# Reading the interface between a minibinder and a Cof-like hydrolase

The starting design is a helical minibinder of 90 residues that lies against a Cof-like hydrolase from Lachnospiraceae.

Target sequence: MNIFEKKKIKVKDAVLALDLDGTLTNSKKEITENTIDAIDRFIKAGGTVVLASGRPTFGVTPVANILGLEEKGGYILSYNGGYFFDCKNNKELFIKELTHEYLPVLEEQAKHFGVNLMTYNHDKAYALDIEEPYYTMEVTINKFIRIKADPLTPQITFPIIKCLMTAPGEHLAEVEKEMKKLWDGKLNIVRSEPYFLELTEVGIDKANTITNMTKKLGKDVGNLICCGDGFNDLSMIKAAGIGVAMANAQEKVRQAADYITKSNDEDGIVDVIEKLFYWDR

Starting design: DPDLSDDDLDFIEELLEEVMQFIYRFYLRMNGVNPDDIDDDEFNAQVDEYFDDVDRNLLRELIKIELRKYRDPDETRRAVKDQVDRAMSR

Structure prediction before any mutation:
Amino acid sequence: MNIFEKKKIKVKDAVLALDLDGTLTNSKKEITENTIDAIDRFIKAGGTVVLASGRPTFGVTPVANILGLEEKGGYILSYNGGYFFDCKNNKELFIKELTHEYLPVLEEQAKHFGVNLMTYNHDKAYALDIEEPYYTMEVTINKFIRIKADPLTPQITFPIIKCLMTAPGEHLAEVEKEMKKLWDGKLNIVRSEPYFLELTEVGIDKANTITNMTKKLGKDVGNLICCGDGFNDLSMIKAAGIGVAMANAQEKVRQAADYITKSNDEDGIVDVIEKLFYWDR
Amino acid sequence: DPDLSDDDLDFIEELLEEVMQFIYRFYLRMNGVNPDDIDDDEFNAQVDEYFDDVDRNLLRELIKIELRKYRDPDETRRAVKDQVDRAMSR
Repeated sequence: MNIFEKKKIKVKDAVLALDLDGTLTNSKKEITENTIDAIDRFIKAGGTVVLASGRPTFGVTPVANILGLEEKGGYILSYNGGYFFDCKNNKELFIKELTHEYLPVLEEQAKHFGVNLMTYNHDKAYALDIEEPYYTMEVTINKFIRIKADPLTPQITFPIIKCLMTAPGEHLAEVEKEMKKLWDGKLNIVRSEPYFLELTEVGIDKANTITNMTKKLGKDVGNLICCGDGFNDLSMIKAAGIGVAMANAQEKVRQAADYITKSNDEDGIVDVIEKLFYWDR
Repeated sequence: DPDLSDDDLDFIEELLEEVMQFIYRFYLRMNGVNPDDIDDDEFNAQVDEYFDDVDRNLLRELIKIELRKYRDPDETRRAVKDQVDRAMSR
């Protein structure tokens, strides 16, 4: 008996949490018409959609717009769980704010190590050095407005969730080691790319946020279906009522999942939605 | 730059154009626009508008970093496109 038959999750009670890249988008970075149509049918049948991403919220909003979540309803989980947003009601439901008193320490450390430091507010990317190539890559990909902020701390008068240190990868690897020693677990420190060191409040986790927000929405965590492909999806997939790995997922992610769907190039999300509909009877 | 030949500079400009188009196609797709529906002249005009001179210069610096590291156009092209693709996948 397959996991969908065993669970018999009703579509109207289902919460479908979808990672973006490698899950919702194919290898061409597109969301196929078949996937858009399947998600639309799922929402119209009363299902709840959550876009789950490591991106800043501004980088997720265009995907929500493609799916029509502002009109149809749906949610954004951004910053790997640091933020949860109701698209239809235009309302922040959760924010895990970086402790503001950390900023002057992080700024001093960035200058000490000779690396760039940046953060976000809506469509703006604030940085010590706006002429640094890795900062520019982030800006041009997400269409951020560049804001030179040196010193950074006095200009950050709004809540932030994440800082990035940016530098060449060999240098940043050493910075990562030293930063982990200095913070002794008081800060979440992750090198997401050789040239990006991500700095967030401890306790930011896709699994914690998706399960807590599922309950806040009046839904049962047993009706949560989580789909993903990367290591940052692993905790969410384990916490779900049905954990789904894409066929293109990392091996450890596939091993942890209850179901392996088709790849992101084979409309794997359509497969999941069709199974939910099929066993809703 | 004293370390870069005229052939290197031509390559940098060629790869810059490829990278800008790659980023802009991603931007269009993420905003629900199929880039293949845009006439080539209009597409190029939109790319030129999307990237200002500061963007272009700093993307050139990214390309130069990888070219100095690999000293090979094919390896440089692969490395730069891979970096941009991974950043678009975060």

The binder's first three helices gather around the target helix running from Pro133 to Ile141 and the residues beside it. Its fourth helix and tail also reach the target's Lys29, Arg55, Glu193 and Tyr195. All structures and outcomes here are computed predictions, and none has been verified by measurement. Each mutant carries one or more replacements in the binder and is compared with the current lead, the best design up to that point.

## 1. Arg29Ala

Q: What happens when Arg29, in the binder's first helix, becomes alanine?

A: Predicted binding is essentially unchanged, and the starting design remains the current lead. Arginine forms a salt bridge with target Glu30, while alanine only rests against that residue. The charge pair therefore seems to contribute little.

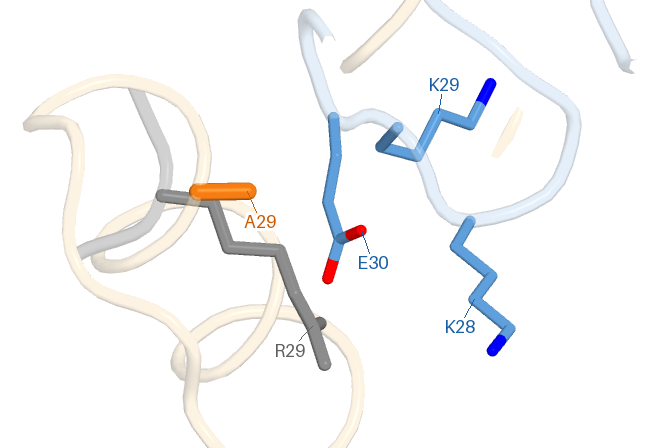
Arg29Ala beside target Lys28, Lys29 and Glu30, with the old side chain in gray, the new one in orange and the target's residues in blue. Throughout, dashed lines are the polar contacts of just the one model drawn; only those that persist from model to model count as bonds in the text.

## 2. Val54Gln and Gln83Met

Q: How does the design fare with Val54Gln in the third helix and Gln83Met in the fourth?

A: The modelled interaction gets stronger, and both replacements enter the current lead. Gln54 lies along target Arg146, which valine only grazed. Gln83 touched target Tyr195; methionine keeps that contact, adds a backbone hydrogen bond to it, and reaches target Tyr134 and Met137. A flexible, nonpolar side chain plausibly suits these aromatic and sulfur-bearing neighbors, but neither replacement can be credited alone.

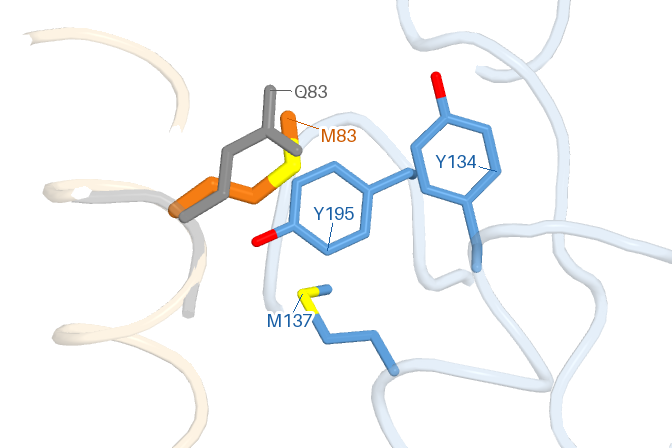
Gln83Met with target Tyr134, Met137 and Tyr195.

## 3. Arg86Asn

Q: What does Arg86Asn do in the fourth helix?

A: It reduces predicted binding and is dropped. The shorter, neutral asparagine still touches target Glu193 but cannot form arginine's salt bridge. Farther away, binder Phe26 leaves target Ile141 and binder Tyr27 leaves target Lys143, suggesting that the charge pair helps position the whole binder.

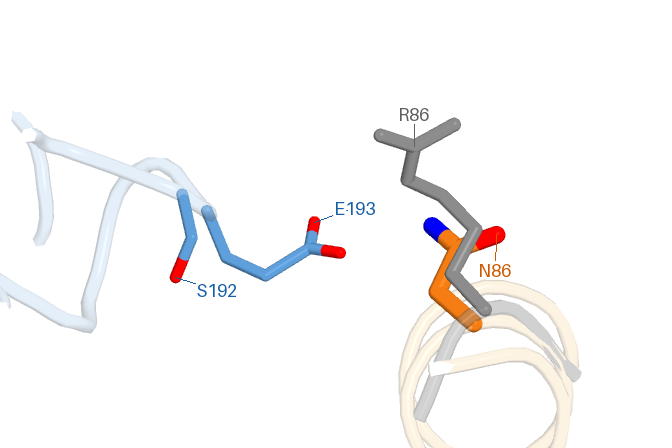
Arg86Asn near target Ser192 and Glu193.

## 4. Arg86Pro

Q: And if the same position takes proline, Arg86Pro?

A: This is computed to be strongly unfavorable, so Arg86 stays. The model cannot place the mutant reliably, leaving no new contacts to interpret. Proline removes the charge that paired with target Glu193 and, lacking a backbone amide hydrogen, probably disrupts the helix too.

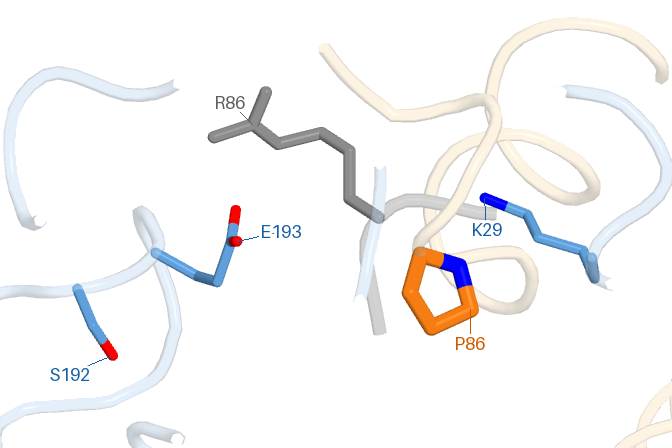
Arg86Pro laid onto the earlier design's pose, with target Lys29, Ser192 and Glu193.

## 5. Arg90Gln

Q: What follows from Arg90Gln at the binder's C-terminus?

A: The modelled interaction gets weaker, and the current lead keeps arginine. Arg90 forms salt bridges with target Glu138 and Glu198 and leans on target Phe196, despite the like charge of target Lys162 nearby. Glutamine gives all this up and merely brushes target Asp21. This acidic spot appears to favor a long, positive side chain.

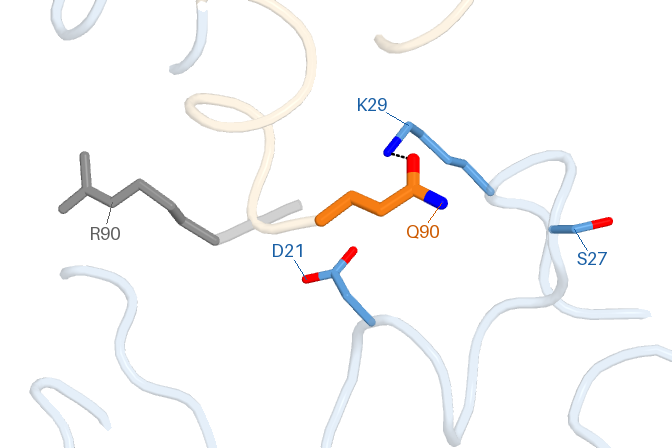
Arg90Gln, with the old binder laid onto the new pose, near target Asp21, Ser27 and Lys29.

## 6. Met88Ala

Q: How does Met88Ala, near the end of the fourth helix, compare?

A: Predicted binding is improved, and this mutant becomes the current lead. Methionine's contact with target Ile141 disappears, while the backbone at Ala88 hydrogen-bonds to target Arg55, as it did in the starting design. Binder Arg29 gains a hydrogen bond to the backbone of target Lys28, and binder Met30 regains target Val63. Less bulk may let the binder settle more comfortably.

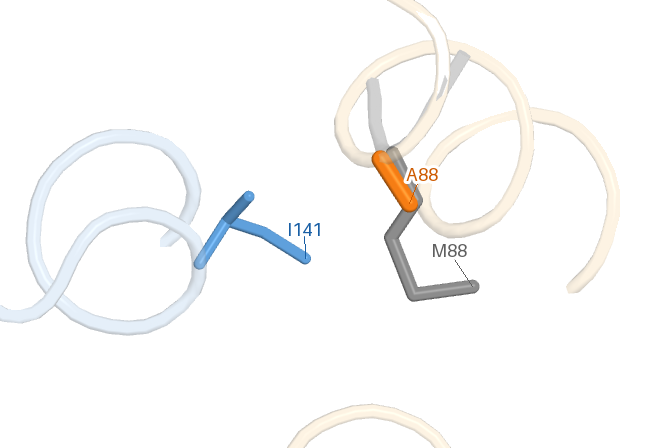
Met88Ala next to target Ile141.

## 7. Phe26Trp

Q: What is the effect of Phe26Trp in the first helix?

A: The replacement is computed to be unfavorable and is left behind. Both rings sit against target Lys29 and Ile141, so the contacts do not explain the difference. Tryptophan may simply be a poorer fit for the space.

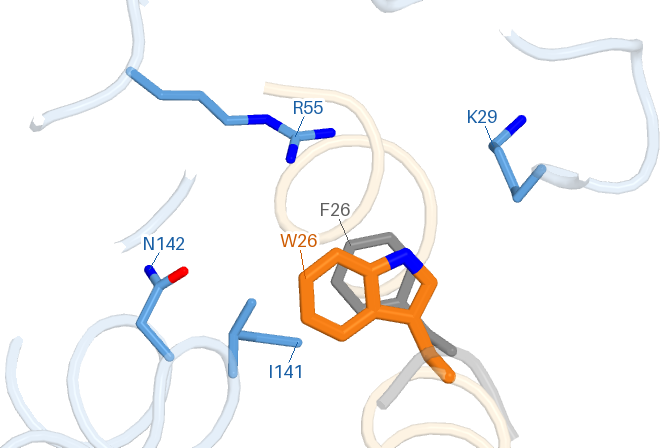
Phe26Trp among target Lys29, Arg55, Ile141 and Asn142.

## 8. Tyr27Val

Q: What about the next position along, with Tyr27Val?

A: Predicted binding is sharply reduced, and Tyr27 is retained. Tyrosine lies against target Lys143, whereas valine falls short and only skims target Ile141. The third helix also loses nonpolar contacts with target Thr136 and Thr140. The ring's reach probably matters, and a β-branched valine is also less at home in a helix.

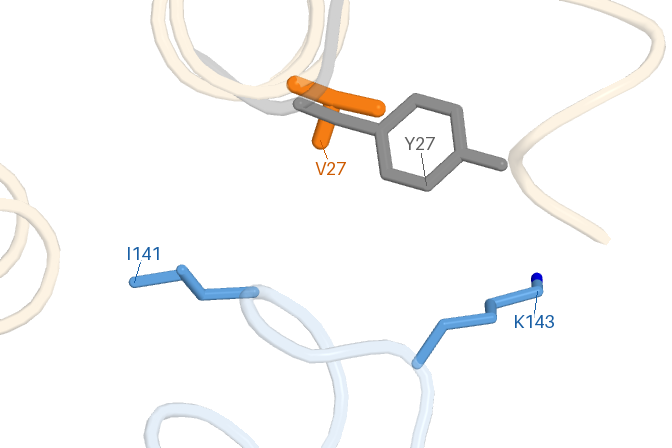
Tyr27Val with target Ile141 and Lys143.

## 9. Leu58Gly

Q: What comes of Leu58Gly, which removes a side chain from the third helix?

A: The modelled interaction gets much stronger, making this the current lead. Leucine pressed against target Glu131 and Thr136; glycine only lightly touches those residues and target Pro133. No new contact accounts for the gain. One possibility is that leucine crowded this partly polar surface, and that the extra room outweighs glycine's usual cost to helix stability.

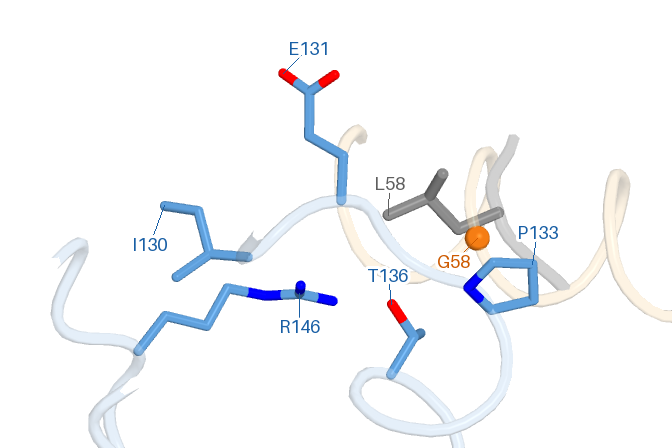
Leu58Gly facing target Ile130, Glu131, Pro133, Thr136 and Arg146.

## 10. Arg29Pro and Ala88Gly

Q: How do Arg29Pro and Ala88Gly behave together?

A: The pair is computed to be highly unfavorable, and neither is kept. Pro29 loses the salt bridge to target Glu30, Gly88 loses the backbone hydrogen bond to target Arg55, and binder Tyr27 leaves target Lys143. Since alanine was tolerated at position 29, the missing charge is an unlikely explanation. Proline may distort the first helix and glycine may loosen the fourth, though their effects cannot be separated.

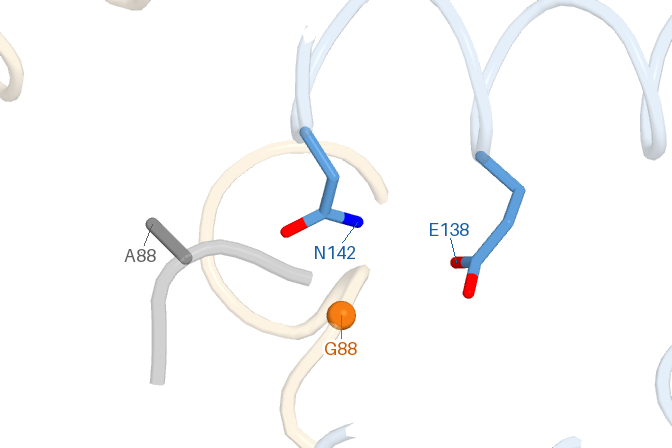
Ala88Gly, with the old binder laid onto the new pose, near target Glu138 and Asn142.

## 11. Ile12Val and Gln54Glu

Q: What results from combining Ile12Val with Gln54Glu?

A: Predicted binding stays about the same, as does the current lead. Position 12, in the first helix, has no consistent target contact with either residue. Glu54 still lies against target Arg146 but brings a negative charge close to target Glu131. Attraction and repulsion may roughly cancel.

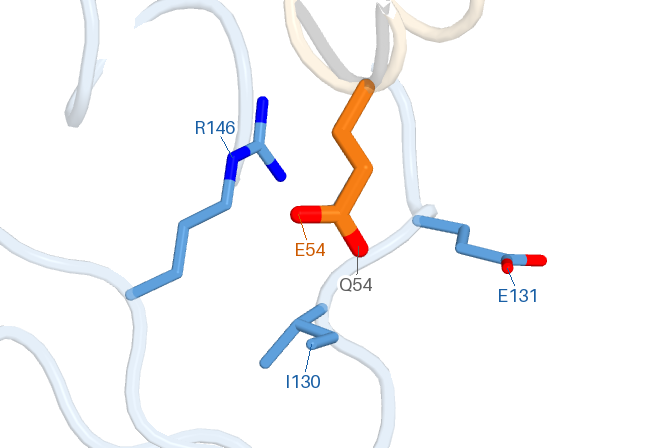
Gln54Glu with target Ile130, Glu131 and Arg146.

## 12. Gly32Lys and Ile65Thr

Q: Where do Gly32Lys, in the loop after the first helix, and Ile65Thr, in the third helix, take the design?

A: The modelled interaction gets far weaker, and both are discarded. Lys32 makes fuller contact with target Ile66 than glycine did, while Thr65, like isoleucine, only grazes target Pro133 and Tyr134. New hydrogen bonds appear elsewhere, but binder Tyr27 loses target Lys143 and binder Tyr50 loses its bond to the backbone of target Thr140. The loop may need glycine's flexibility, or the helix its nonpolar isoleucine; either could shift the fit.

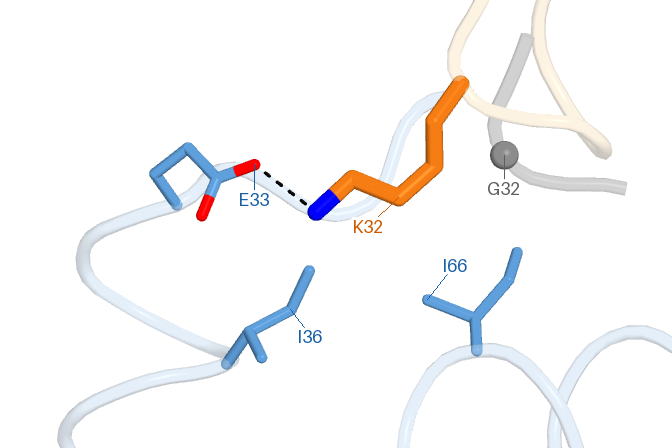
Gly32Lys near target Glu33, Ile36 and Ile66.

## 13. Gln54Lys and Val84Ile

Q: What do Gln54Lys and, in the fourth helix, Val84Ile bring?

A: Predicted binding is practically unchanged, so neither is adopted. Lys54 keeps the contact with target Arg146, reaches target Ile130 and forms a salt bridge with target Glu131. Ile84 meets target Met137 more fully than valine did, but binder Ala87 loses target Ile141. Extra contacts need not yield a net gain, and position 54 seems to accept either charge.

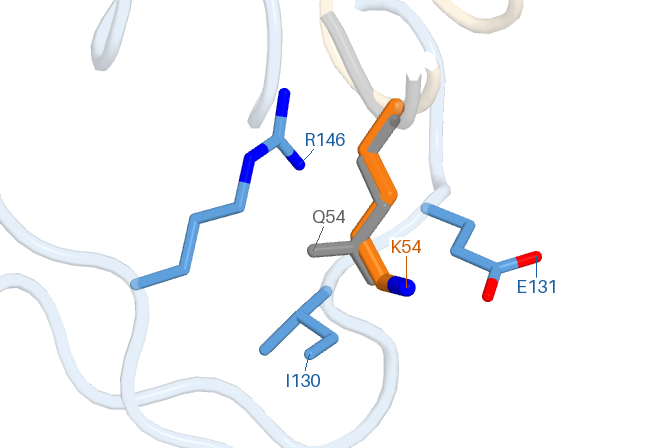
Gln54Lys with target Ile130, Glu131 and Arg146.

## 14. Asp39Pro

Q: How does the design respond to Asp39Pro, in the loop before the second helix?

A: The modelled interaction holds steady, and the current lead keeps Asp39. Neither residue makes lasting contact with the target, and this loop presumably accommodates proline more easily than a helix would.

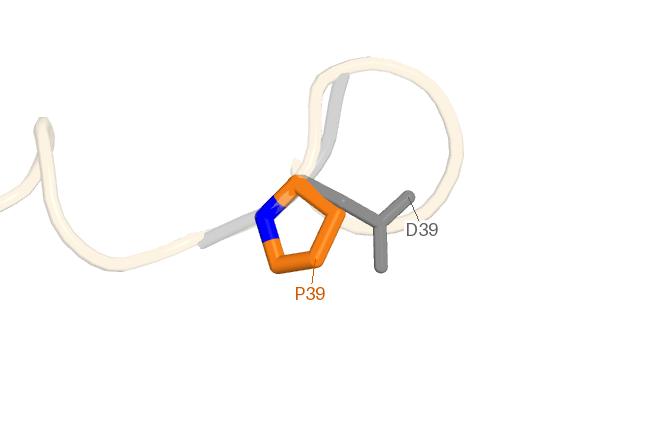
Asp39Pro, with no target residue close enough to be drawn.

## What this target wants from a binder

The best design comes from mutant 9 and carries Val54Gln, Leu58Gly, Gln83Met and Met88Ala. Its predicted binding is greatly improved over the start, and its interface is modelled with confidence.

Final design: DPDLSDDDLDFIEELLEEVMQFIYRFYLRMNGVNPDDIDDDEFNAQVDEYFDDQDRNGLRELIKIELRKYRDPDETRRAVKDMVDRAASR

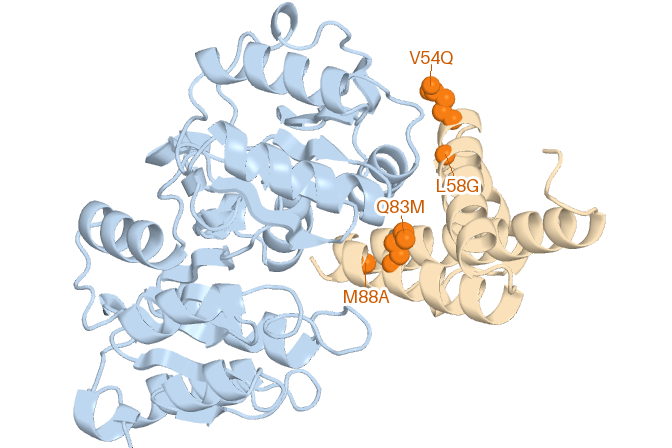
The final complex, with the target in pale blue, the binder in pale orange and the side chains that differ from the start as orange spheres.

The predictions favor aromatic residues on the binder's first helix: Phe26 against target Lys29 and Ile141, and Tyr27 against target Lys143, a contact lost in several poorer mutants. They favor arginine at binder positions 86 and 90, facing target Glu193 and Glu138. Binder Tyr50 and Asp55 also hold target Thr140, Lys143 and Arg146, although neither was varied.

Small residues are preferred at binder positions 58 and 88, where glycine and alanine outperform leucine and methionine. Met83, against target Met137 and Tyr195, and Gln54, against target Arg146, are favored as a pair. Charge seems to matter little at binder positions 29 and 54.

The predictions argue against enlarging Phe26, shortening Tyr27 or neutralizing Arg86 or Arg90. They also discourage proline in the contacting helices, and changing Gly32 and Ile65 together.